# Editing an antibody against holo-[acyl-carrier-protein] synthase

The target was holo-[acyl-carrier-protein] synthase from *Borrelia turicatae*.

Target sequence: MTKSIGCDIIKVTRFNSFLQNRKKLERFFTQREIENSAMKGKGVLESLAGKFSAKESLIKALSPLINIKIKYSLKDIEIISLPKGNIIFQLHNDIKTLINQMNLKLYLTISHEREYAIAFVIVEN

Starting antibody Fv, numbered sequentially along each chain: VH: QVQLVQSGAEVKKPGASVKVSCKAFGYTFPVYYNHWVRQAPGQGLEWVGWITYDGDFTNYAQKFQGRVTMTRDTSISTAYMELSRLRSDDTAVYYCARTPLGRSGLRIWGQGTMVTVSS VL: DIQMTQSPSSVSASVGDRVTIACRASESIDNDLNWYQQRPGKAPQLLIYAASKLQSGVPSRFSGSGSGTDFTLTINSLQPEDFATYYCQQDDNNKYTFGGGTKLEIK

Folding the sequences together gives this model.
């Protein structure tokens, strides 16, 4: 049963500063996410923007379902690319525990066009 | 395996400019930073700055801001560093080096280019 | 800019010795510290990154430790090829600075 949805749209050029500041990049993305996006070459900024948008979309989708006072990092909401090009969430720490305890299932899609990236999240139980 | 090959030694007078090239051969990472590091004779290493793989972004050490310009010609896999208004304390070996995005450390180094500034 | 202080500036040692080189940052840099080896007349080469991780191809006798402001490079059982100059370097906050170097000479 669908419990919530979340959506976030973000301008790709916002991520120019991430290529200029490694600590900012590492604050919000795991090593695996960074390497995956780097493999996109010219698409690196779109890929980073898509991942960031996915993280924000999940938080928006969870907001009506849970008390947002749990502590988390955006690195706890990891975007994993599977071999066939599909993407999933891999959660860590307290947010992983909470999602599992509530028996929530997460569905994610990301799309981007040169100026914008967008992500949609559906939460079910 | 990637190899960085730099242009030859230069002798310049004070007030002149120098442009050093760094050409990449072989396999290369998709997204990386091209760094420049210099070393005066008998002295330590000094970071000058970096330019991104596509040339869109640069970051210069404060000491060189306003005198250094880094550029790229991606069609020939070559990065450039130009240093203007040269003075005798700019005499050094200038190295190029690369760091892949998402990794740390200057992992691949060119052979160095000696720039001598003397009247 | 973050200042990096290396000590000692030089050390004499024999083949087989254990050597420790220190590096101190003027402010916390977490684990964003790299170590390089430079042989006379050659470009530097990366030994250690992220304070403690060995670069591919680097012998296991090299090790790095530390976090925050105090870092150490240790070379166990020195070999003839280890006599070189060693540099630490921070890459925190998109700023890059090197320590002054430590020259390791054969006794």
């Amino acid at each position: 049963m669908t419990k919530s949805i979340g959506c976030d749209i973000i301008k790709v050029t916002r991520f120019n500063s991430f290529l200029q500041n490694r600590k900012k990049l590492e604050r919000f993305f795991t090593q695996r996410e960074i390497e995956n996006s780097a493999m996109k070459g010219k698409g690196v900024l779109e890929s980073l923007a898509g991942k960031f948008s996915a993280k924000e979309s999940l938080i928006k989708a969870l907001s009506p379902l849970i008390n947002i006072k749990i502590k988390y990092s955006l690195k706890d909401i990891e975007i994993i690319s599977l071999p066939k090009g599909n993407i999933i969430f891999q959660l860590h720490n307290d947010i992983k525990t909470l999602i599992n305890q509530m028996n929530l299932k997460l569905y994610l899609t990301i799309s981007h066009e040169r100026e914008y990236a967008i992500a949609f999240v559906i939460v079910e139980n | 395996q990637v190899q960085l090959v730099q242009s030859g030694a230069e002798v310049k007078k004070p007030g002149a400019s120098v442009k050093v090239s760094c050409k990449a051969f072989g396999y290369t990472f998709p997204v990386y930073y091209n760094h420049w590091v210099r070393q005066a004779p008998g002295q330590g290493l000094e970071w000058v700055g970096w330019i991104t793989y596509d040339g869109d972004f640069t970051n210069y050490a404060q000491k060189f801001q306003g005198r250094v310009t880094m550029t790229r010609d991606t069609s020939i896999s070559t990065a450039y560093m130009e240093l203007s208004r040269l003075r005798s304390d700019d005499t050094a070996v200038y190295y190029c080096a690369r760091t892949p995005l998402g990794r740390s450390g200057l992992r691949i180094w060119g052979q160095g280019t000696m720039v001598t500034v003397s009247s | 800019d973050i200042q990096m202080t290396q000590s000692p500036s030089s050390v004499s040692a024999s083949v087989g010795d254990r050597v420790t080189i220190a590096c101190r940052a003027s402010e916390s840099i977490d684990n964003d510290l790299n170590w390089y080896q430079q042989r006379p007349g050659k470009a530097p080469q990366l030994l250690i990154y992220a304070a403690s991780k060995l670069q591919s191809g680097v012998p296991s006798r090299f090790s790095g430790s530390g976090s925050g402001t105090d870092f150490t490079l240790t070379i166990n059982s020195l070999q003839p090829e280890d006599f070189a100059t060693y540099y630490c370097q921070q890459d925190d906050n998109n700023k890059y600075t090197f320590g002054g170097g430590t020259k390791l000479e054969i006794k």

All the structures and binding effects described here were predicted by computer, and none was measured.

## The light chain's CDR-L3 loop

The first mutant carried L:Asp92→Tyr (L: marks the antibody's light chain and H: its heavy chain, while target residues have no prefix). What this edit produced was essentially unaltered predicted binding. The aspartate had rested against the target's Lys23 and formed a salt bridge with it. Tyrosine kept the packing but gave up the charge pairing, and nearby L:Asn94 lost its hydrogen bond to the Gln20 backbone.

In exchange, H:Ser104 gained a hydrogen bond to Arg22, and L:Asp32 no longer sat close to the like charge of Glu26. These gains and losses may have cancelled, especially as L:Asp30 and L:Asp32 still paired with Lys23. The starting design remained the baseline.

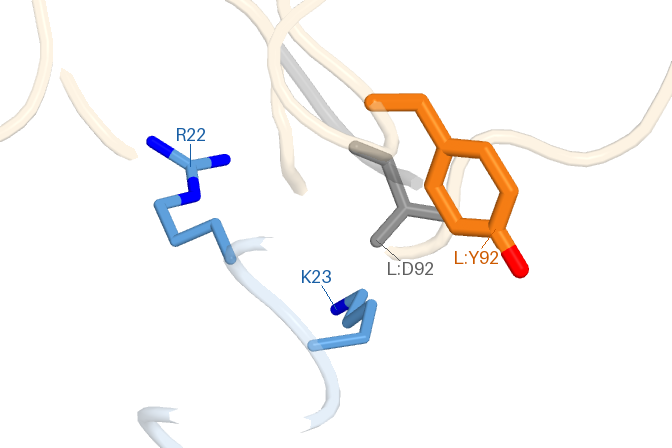
L:Asp92→Tyr beside the target's Arg22 and Lys23, with the old side chain in gray, the new one in orange and target residues in blue. These views use one predicted model apiece and draw its polar contacts as dashes; the text counts only contacts that most of the models share.

When the binder took on L:Asn94→Gln, its predicted engagement with the target was preserved. The asparagine had hydrogen-bonded to the backbone of Gln20 and leaned on Asn21. Glutamine, which carries the same amide one carbon farther out, kept only the contact with Asn21. The hydrogen bond therefore seemed to be worth little, perhaps because water could satisfy the same groups. The edit was not kept.

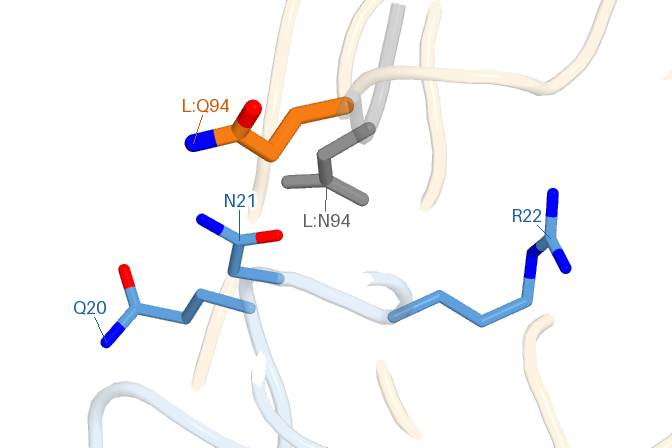
L:Asn94→Gln, shown with the target's Gln20, Asn21 and Arg22.

## The heavy chain around Leu19

The next mutant combined H:Leu101→Asp + L:Asn94→Gln. This pair hurt predicted binding severely. In the baseline, H:Leu101 in CDR-H3 nestled among Leu19, Leu25, Ile34 and Ala38, a hydrophobic patch on the target's helices. The mutant could not be placed reliably on the target, so its new contacts were unknown.

Since the light-chain edit had been neutral alone, the aspartate was the likely cause. Burying a carboxylate strips away its water, and a nonpolar patch offers nothing in return. Both edits were dropped.

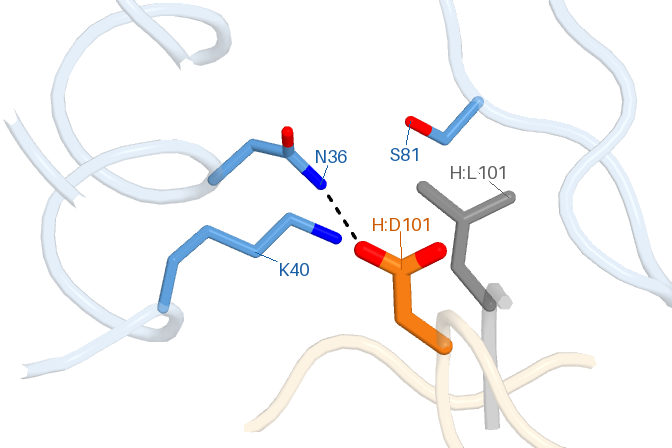
H:Leu101→Asp, with the old binder overlaid on the new pose and the target's Asn36, Lys40 and Ser81 drawn.

For H:Tyr33→Leu + H:Trp50→Thr, computed affinity showed a steep decline from the baseline. H:Tyr33 in CDR-H1 had lain against Leu19 and hydrogen-bonded to its backbone, while H:Trp50 in CDR-H2 had covered Gln20. No trustworthy arrangement of the mutant complex emerged. Leucine lacks the tyrosine's hydroxyl and threonine is far smaller than tryptophan, so either edit could have undermined the fit, and their effects could not be separated. The baseline kept both aromatic residues.

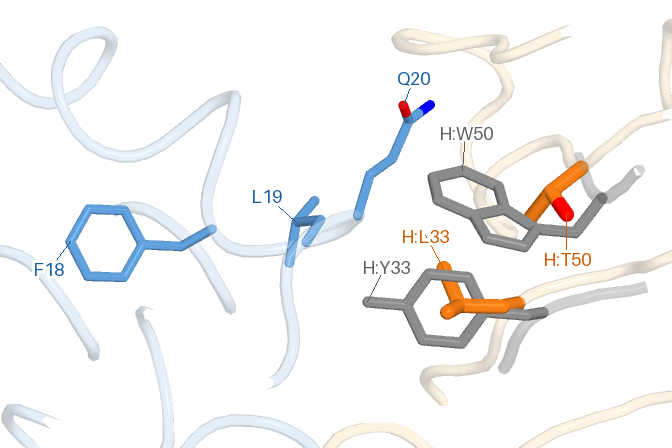
H:Tyr33→Leu + H:Trp50→Thr, shown with the target's Phe18, Leu19 and Gln20.

Under H:Leu101→Tyr, modelled binding to the target was greatly impaired. The leucine's snug seat in the hydrophobic patch again gave way to a complex too uncertain to interpret. Tyrosine is uncharged, but it is longer and more rigid than leucine and ends in a polar hydroxyl. Taken with the aspartate result, this suggested a site selective for both shape and nonpolar character. Leucine stayed.

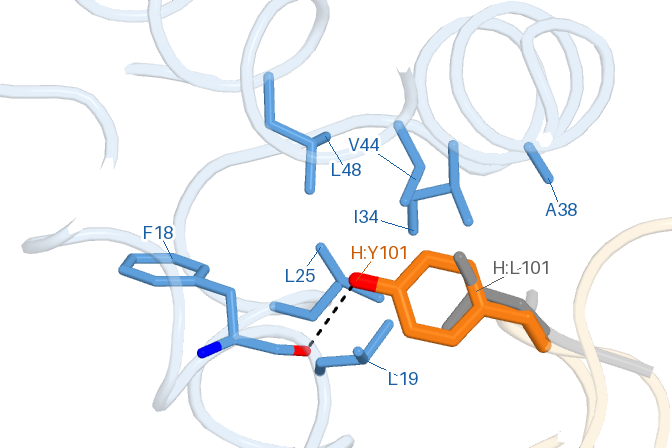
H:Leu101→Tyr among target residues including Leu19, Leu25, Ile34 and Ala38.

## The heavy-chain loops facing Ala38, Met39 and Gly41

With H:Phe29→Tyr + H:Tyr53→Phe installed, the antibody was predicted to be a superior binder. In CDR-H1, H:Phe29 had made no consistent contact with the target, whereas the tyrosine settled against Ala38 and Met39. In CDR-H2, H:Tyr53 had hydrogen-bonded to the backbone of Gly41, in a target loop, and the phenylalanine instead packed against Gly41 and Lys42.

One ring thus gained a hydroxyl while the other lost one. The added packing plausibly outweighed the missing hydrogen bond, though neither edit could be credited individually. This mutant became the baseline.

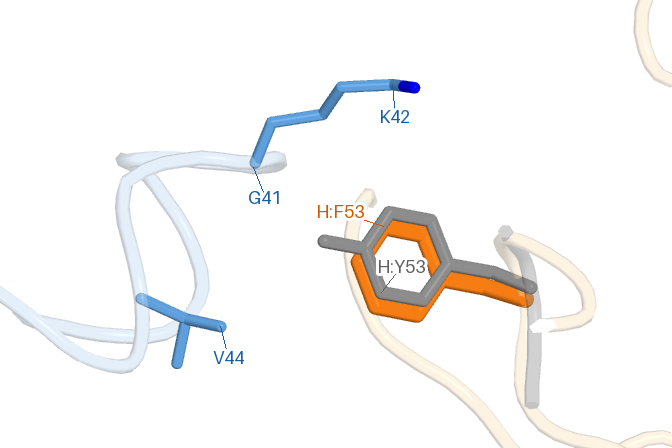
H:Tyr53→Phe, shown with the target's Gly41, Lys42 and Val44.

What H:Tyr29→His produced was weaker predicted binding. Tyrosine had spanned Ala38 and Met39, but histidine reached only Met39. Its smaller, more polar ring probably covered this nonpolar stretch of helix less well. L:Asp32 also ceased to sit near Glu26, but any relief from that repulsion was evidently not enough. Tyrosine was retained.

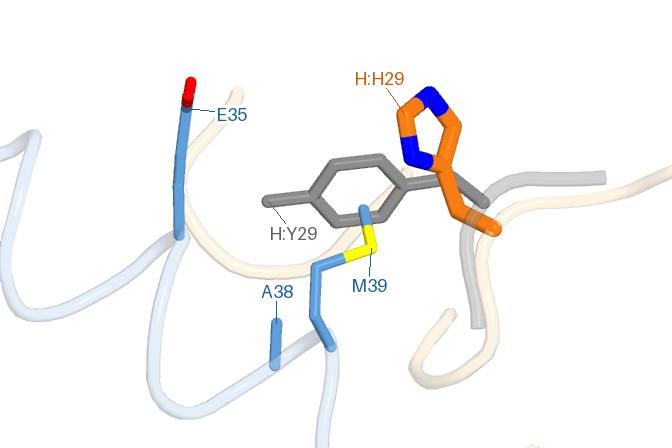
H:Tyr29→His, shown with the target's Glu35, Ala38 and Met39.

When the binder took on H:Pro30→Val, at the next position in CDR-H1, its modelled engagement was impaired. Proline had pressed against Met39, while valine only grazed Ala38 and Met39. H:Tyr29 also slipped off Ala38, and the backbone of H:Gly102 lost its hydrogen bond to Gln31. A new hydrogen bond between the backbones of H:Val31 and Ala38 apparently could not make up for the looser fit, and the edit was discarded.

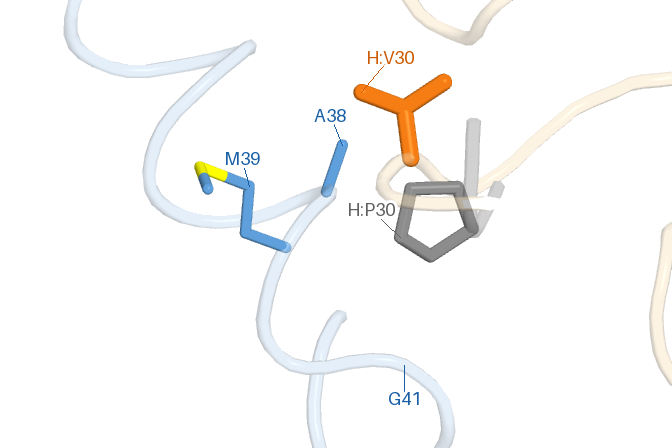
H:Pro30→Val, shown with the target's Ala38, Met39 and Gly41.

## The margins of CDR-L3 and CDR-H2

The L:Asn93→Asp edit helped predicted binding slightly. Neither residue made a lasting contact with the target from this CDR-L3 position, so the contacts did not explain the gain. One possibility was longer-range attraction, since the new negative charge joined a cluster of light-chain aspartates facing the positive Arg22 and Lys23. The edit was carried into the baseline.

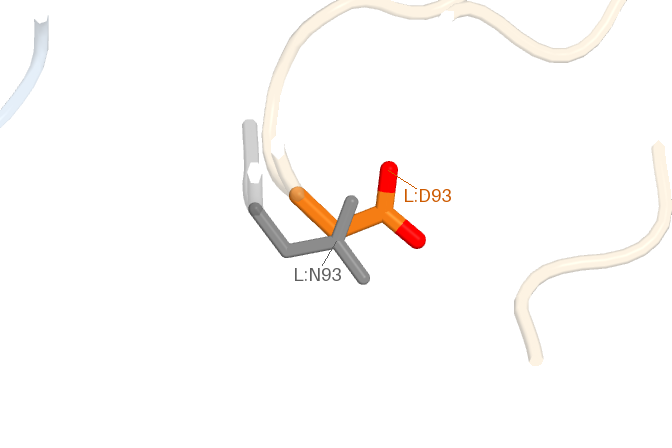
L:Asn93→Asp, with no target residue near enough to be drawn.

For H:Thr52→Ile, computed affinity showed a slight improvement over the baseline. The threonine in CDR-H2 had no regular partner on the target, but isoleucine reached Leu19. Replacing a small polar side chain with a larger hydrocarbon one probably extended the nonpolar cover over that leucine. The neighboring rings adjusted too, with H:Phe57 picking up Leu45 and H:Phe53 letting go of Gly41. This edit also joined the baseline.

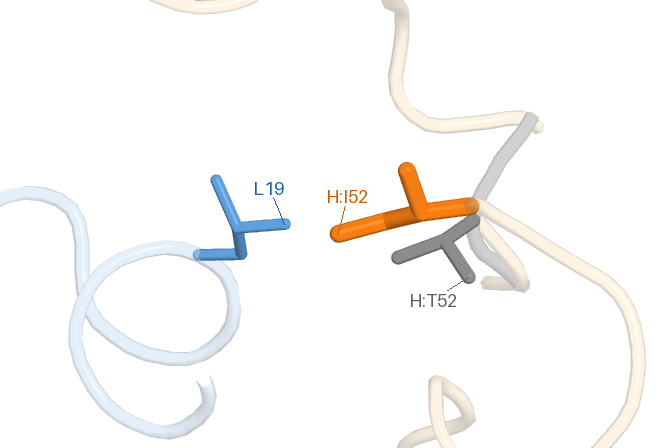
H:Thr52→Ile, shown with the target's Leu19.

## CDR-H1 and CDR-H2 along the target's helices

Under H:Val31→Ala, predicted binding was probably impaired. The valine in CDR-H1 had touched Ala38, Gly41 and Val44. Alanine kept only Ala38, adding a backbone-to-backbone hydrogen bond with it.

The changes spread across the interface. H:Trp50 gained contact with Leu19, H:Phe53 with Gly41 and H:Asp54 with Lys42, but H:Phe57 lost Leu45 and H:Leu101 lost Leu19 and Leu25. Trimming the valine may have let the antibody shift at the expense of its hydrophobic packing. The edit was left out.

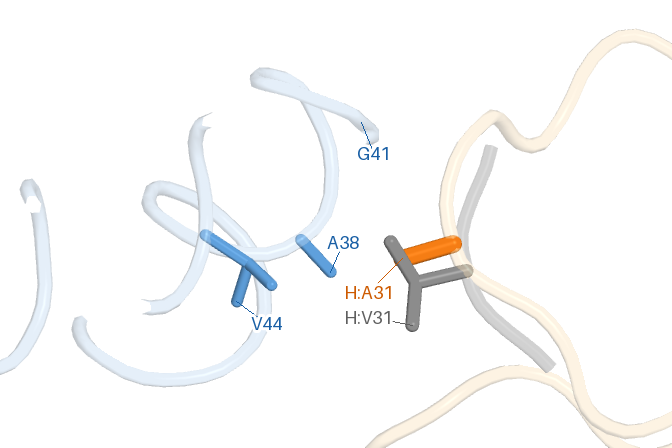
H:Val31→Ala, shown with the target's Ala38, Gly41 and Val44.

With H:Thr58→Asn installed, the antibody was modelled as a roughly equivalent binder. Both small polar side chains merely brushed Gln20 from the edge of CDR-H2, which likely left little to gain or lose. Elsewhere, L:Asp32 came close to the like charge of Glu26 without an evident net cost. The baseline was unchanged.

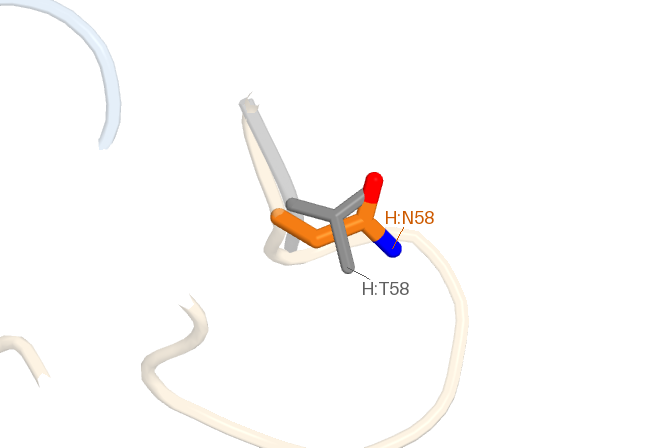
H:Thr58→Asn, with no target residue close enough to appear.

What H:Pro30→Phe produced was about the same predicted binding. In the current baseline the proline lay against both Ala38 and Met39, and phenylalanine held on to Met39 while trading Ala38 for Gly41. As with valine at this position, H:Val31 gained a backbone hydrogen bond to Ala38 and H:Tyr29 lost its contact there. H:Phe57 also came away from Leu45.

The large ring seemed to supply enough packing of its own to offset those losses, so proline's rigid backbone did not appear essential. With no advantage to show, the edit was not adopted.

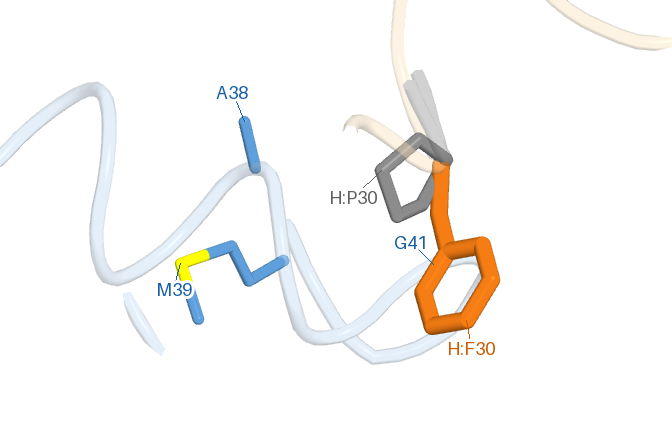
H:Pro30→Phe, shown with the target's Ala38, Met39 and Gly41.

The H:Pro30→Thr edit hurt predicted binding. Threonine only skimmed Ala38 and Met39, where proline had sat firmly. The contacts gained and lost elsewhere matched those of the phenylalanine mutant, which pointed to the side chain itself as the difference. Threonine and valine are both short and branch next to the backbone, a shape that apparently could not lie against Met39 as either ring did. Proline stayed.

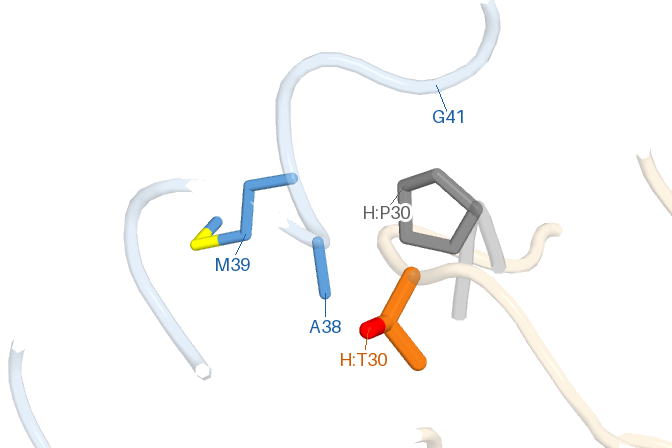
H:Pro30→Thr, shown with the target's Ala38, Met39 and Gly41.

When the binder took on H:Phe57→His, its expected engagement with the target was weakened. The phenylalanine in CDR-H2 had spread across Asn16, Leu19 and Leu45, and histidine exchanged that packing for a hydrogen bond to Asn16. H:Ile52 also parted from Leu19, while H:Tyr29 and H:Leu101 both lost Ala38. A polar contact seemed a poor substitute for a nonpolar ring against the target's leucines, and the edit was rejected.

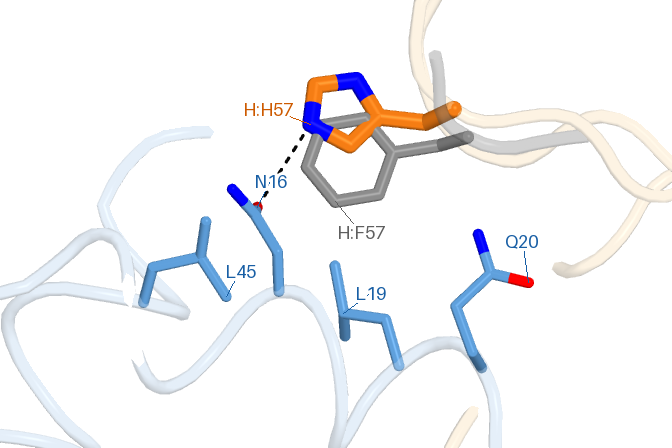
H:Phe57→His, shown with the target's Asn16, Leu19, Gln20 and Leu45.

## The interface as a whole

The best design carried H:Phe29→Tyr + H:Thr52→Ile + H:Tyr53→Phe + L:Asn93→Asp. It was predicted to bind far better than the starting antibody, and its interface was modelled with confidence.

Final design: VH: QVQLVQSGAEVKKPGASVKVSCKAFGYTYPVYYNHWVRQAPGQGLEWVGWIIFDGDFTNYAQKFQGRVTMTRDTSISTAYMELSRLRSDDTAVYYCARTPLGRSGLRIWGQGTMVTVSS VL: DIQMTQSPSSVSASVGDRVTIACRASESIDNDLNWYQQRPGKAPQLLIYAASKLQSGVPSRFSGSGSGTDFTLTINSLQPEDFATYYCQQDDDNKYTFGGGTKLEIK

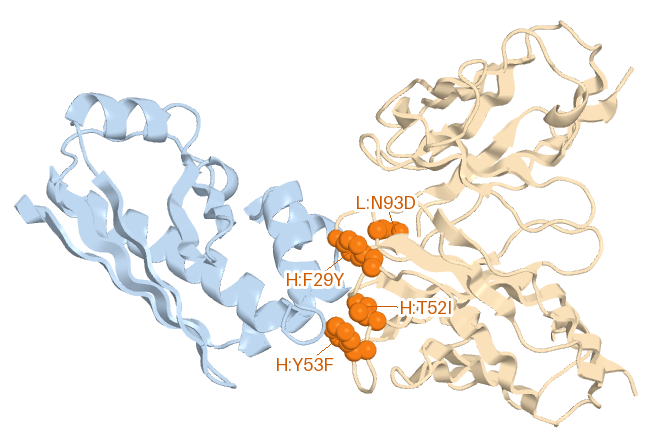
The whole final complex, with the target in pale blue, the binder in pale orange and the side chains that differ from the start as orange spheres.

The predictions favored a heavy chain that closely covered the target's nonpolar surface. That meant leucine at H:101 against Leu19, Leu25, Ile34 and Ala38, the aromatic pair H:Tyr33 and H:Trp50 over Leu19 and Gln20, and hydrophobic side chains at H:52 and H:57 around Leu19. Toward Ala38, Met39 and Val44, they favored H:Tyr29 together with H:Phe53, proline or phenylalanine at H:30, and probably valine over alanine at H:31.

Around that core, the favored design matched the target's charges. H:Arg103 paired with Glu35, and L:Asp30, L:Asp32 and L:Asp91 met the positive patch of Arg22 and Lys23, although none of these positions was tested by an edit. An extra aspartate at L:93 brought a small predicted gain, while L:92 and L:94 tolerated the replacements tried.

The predictions argued most strongly against aspartate or tyrosine at H:101, and against shrinking H:Tyr33 and H:Trp50 together. They also disfavored histidine at H:29 or H:57 and short branched side chains at H:30. On this surface, giving up close nonpolar packing for a new hydrogen bond did not improve predicted binding.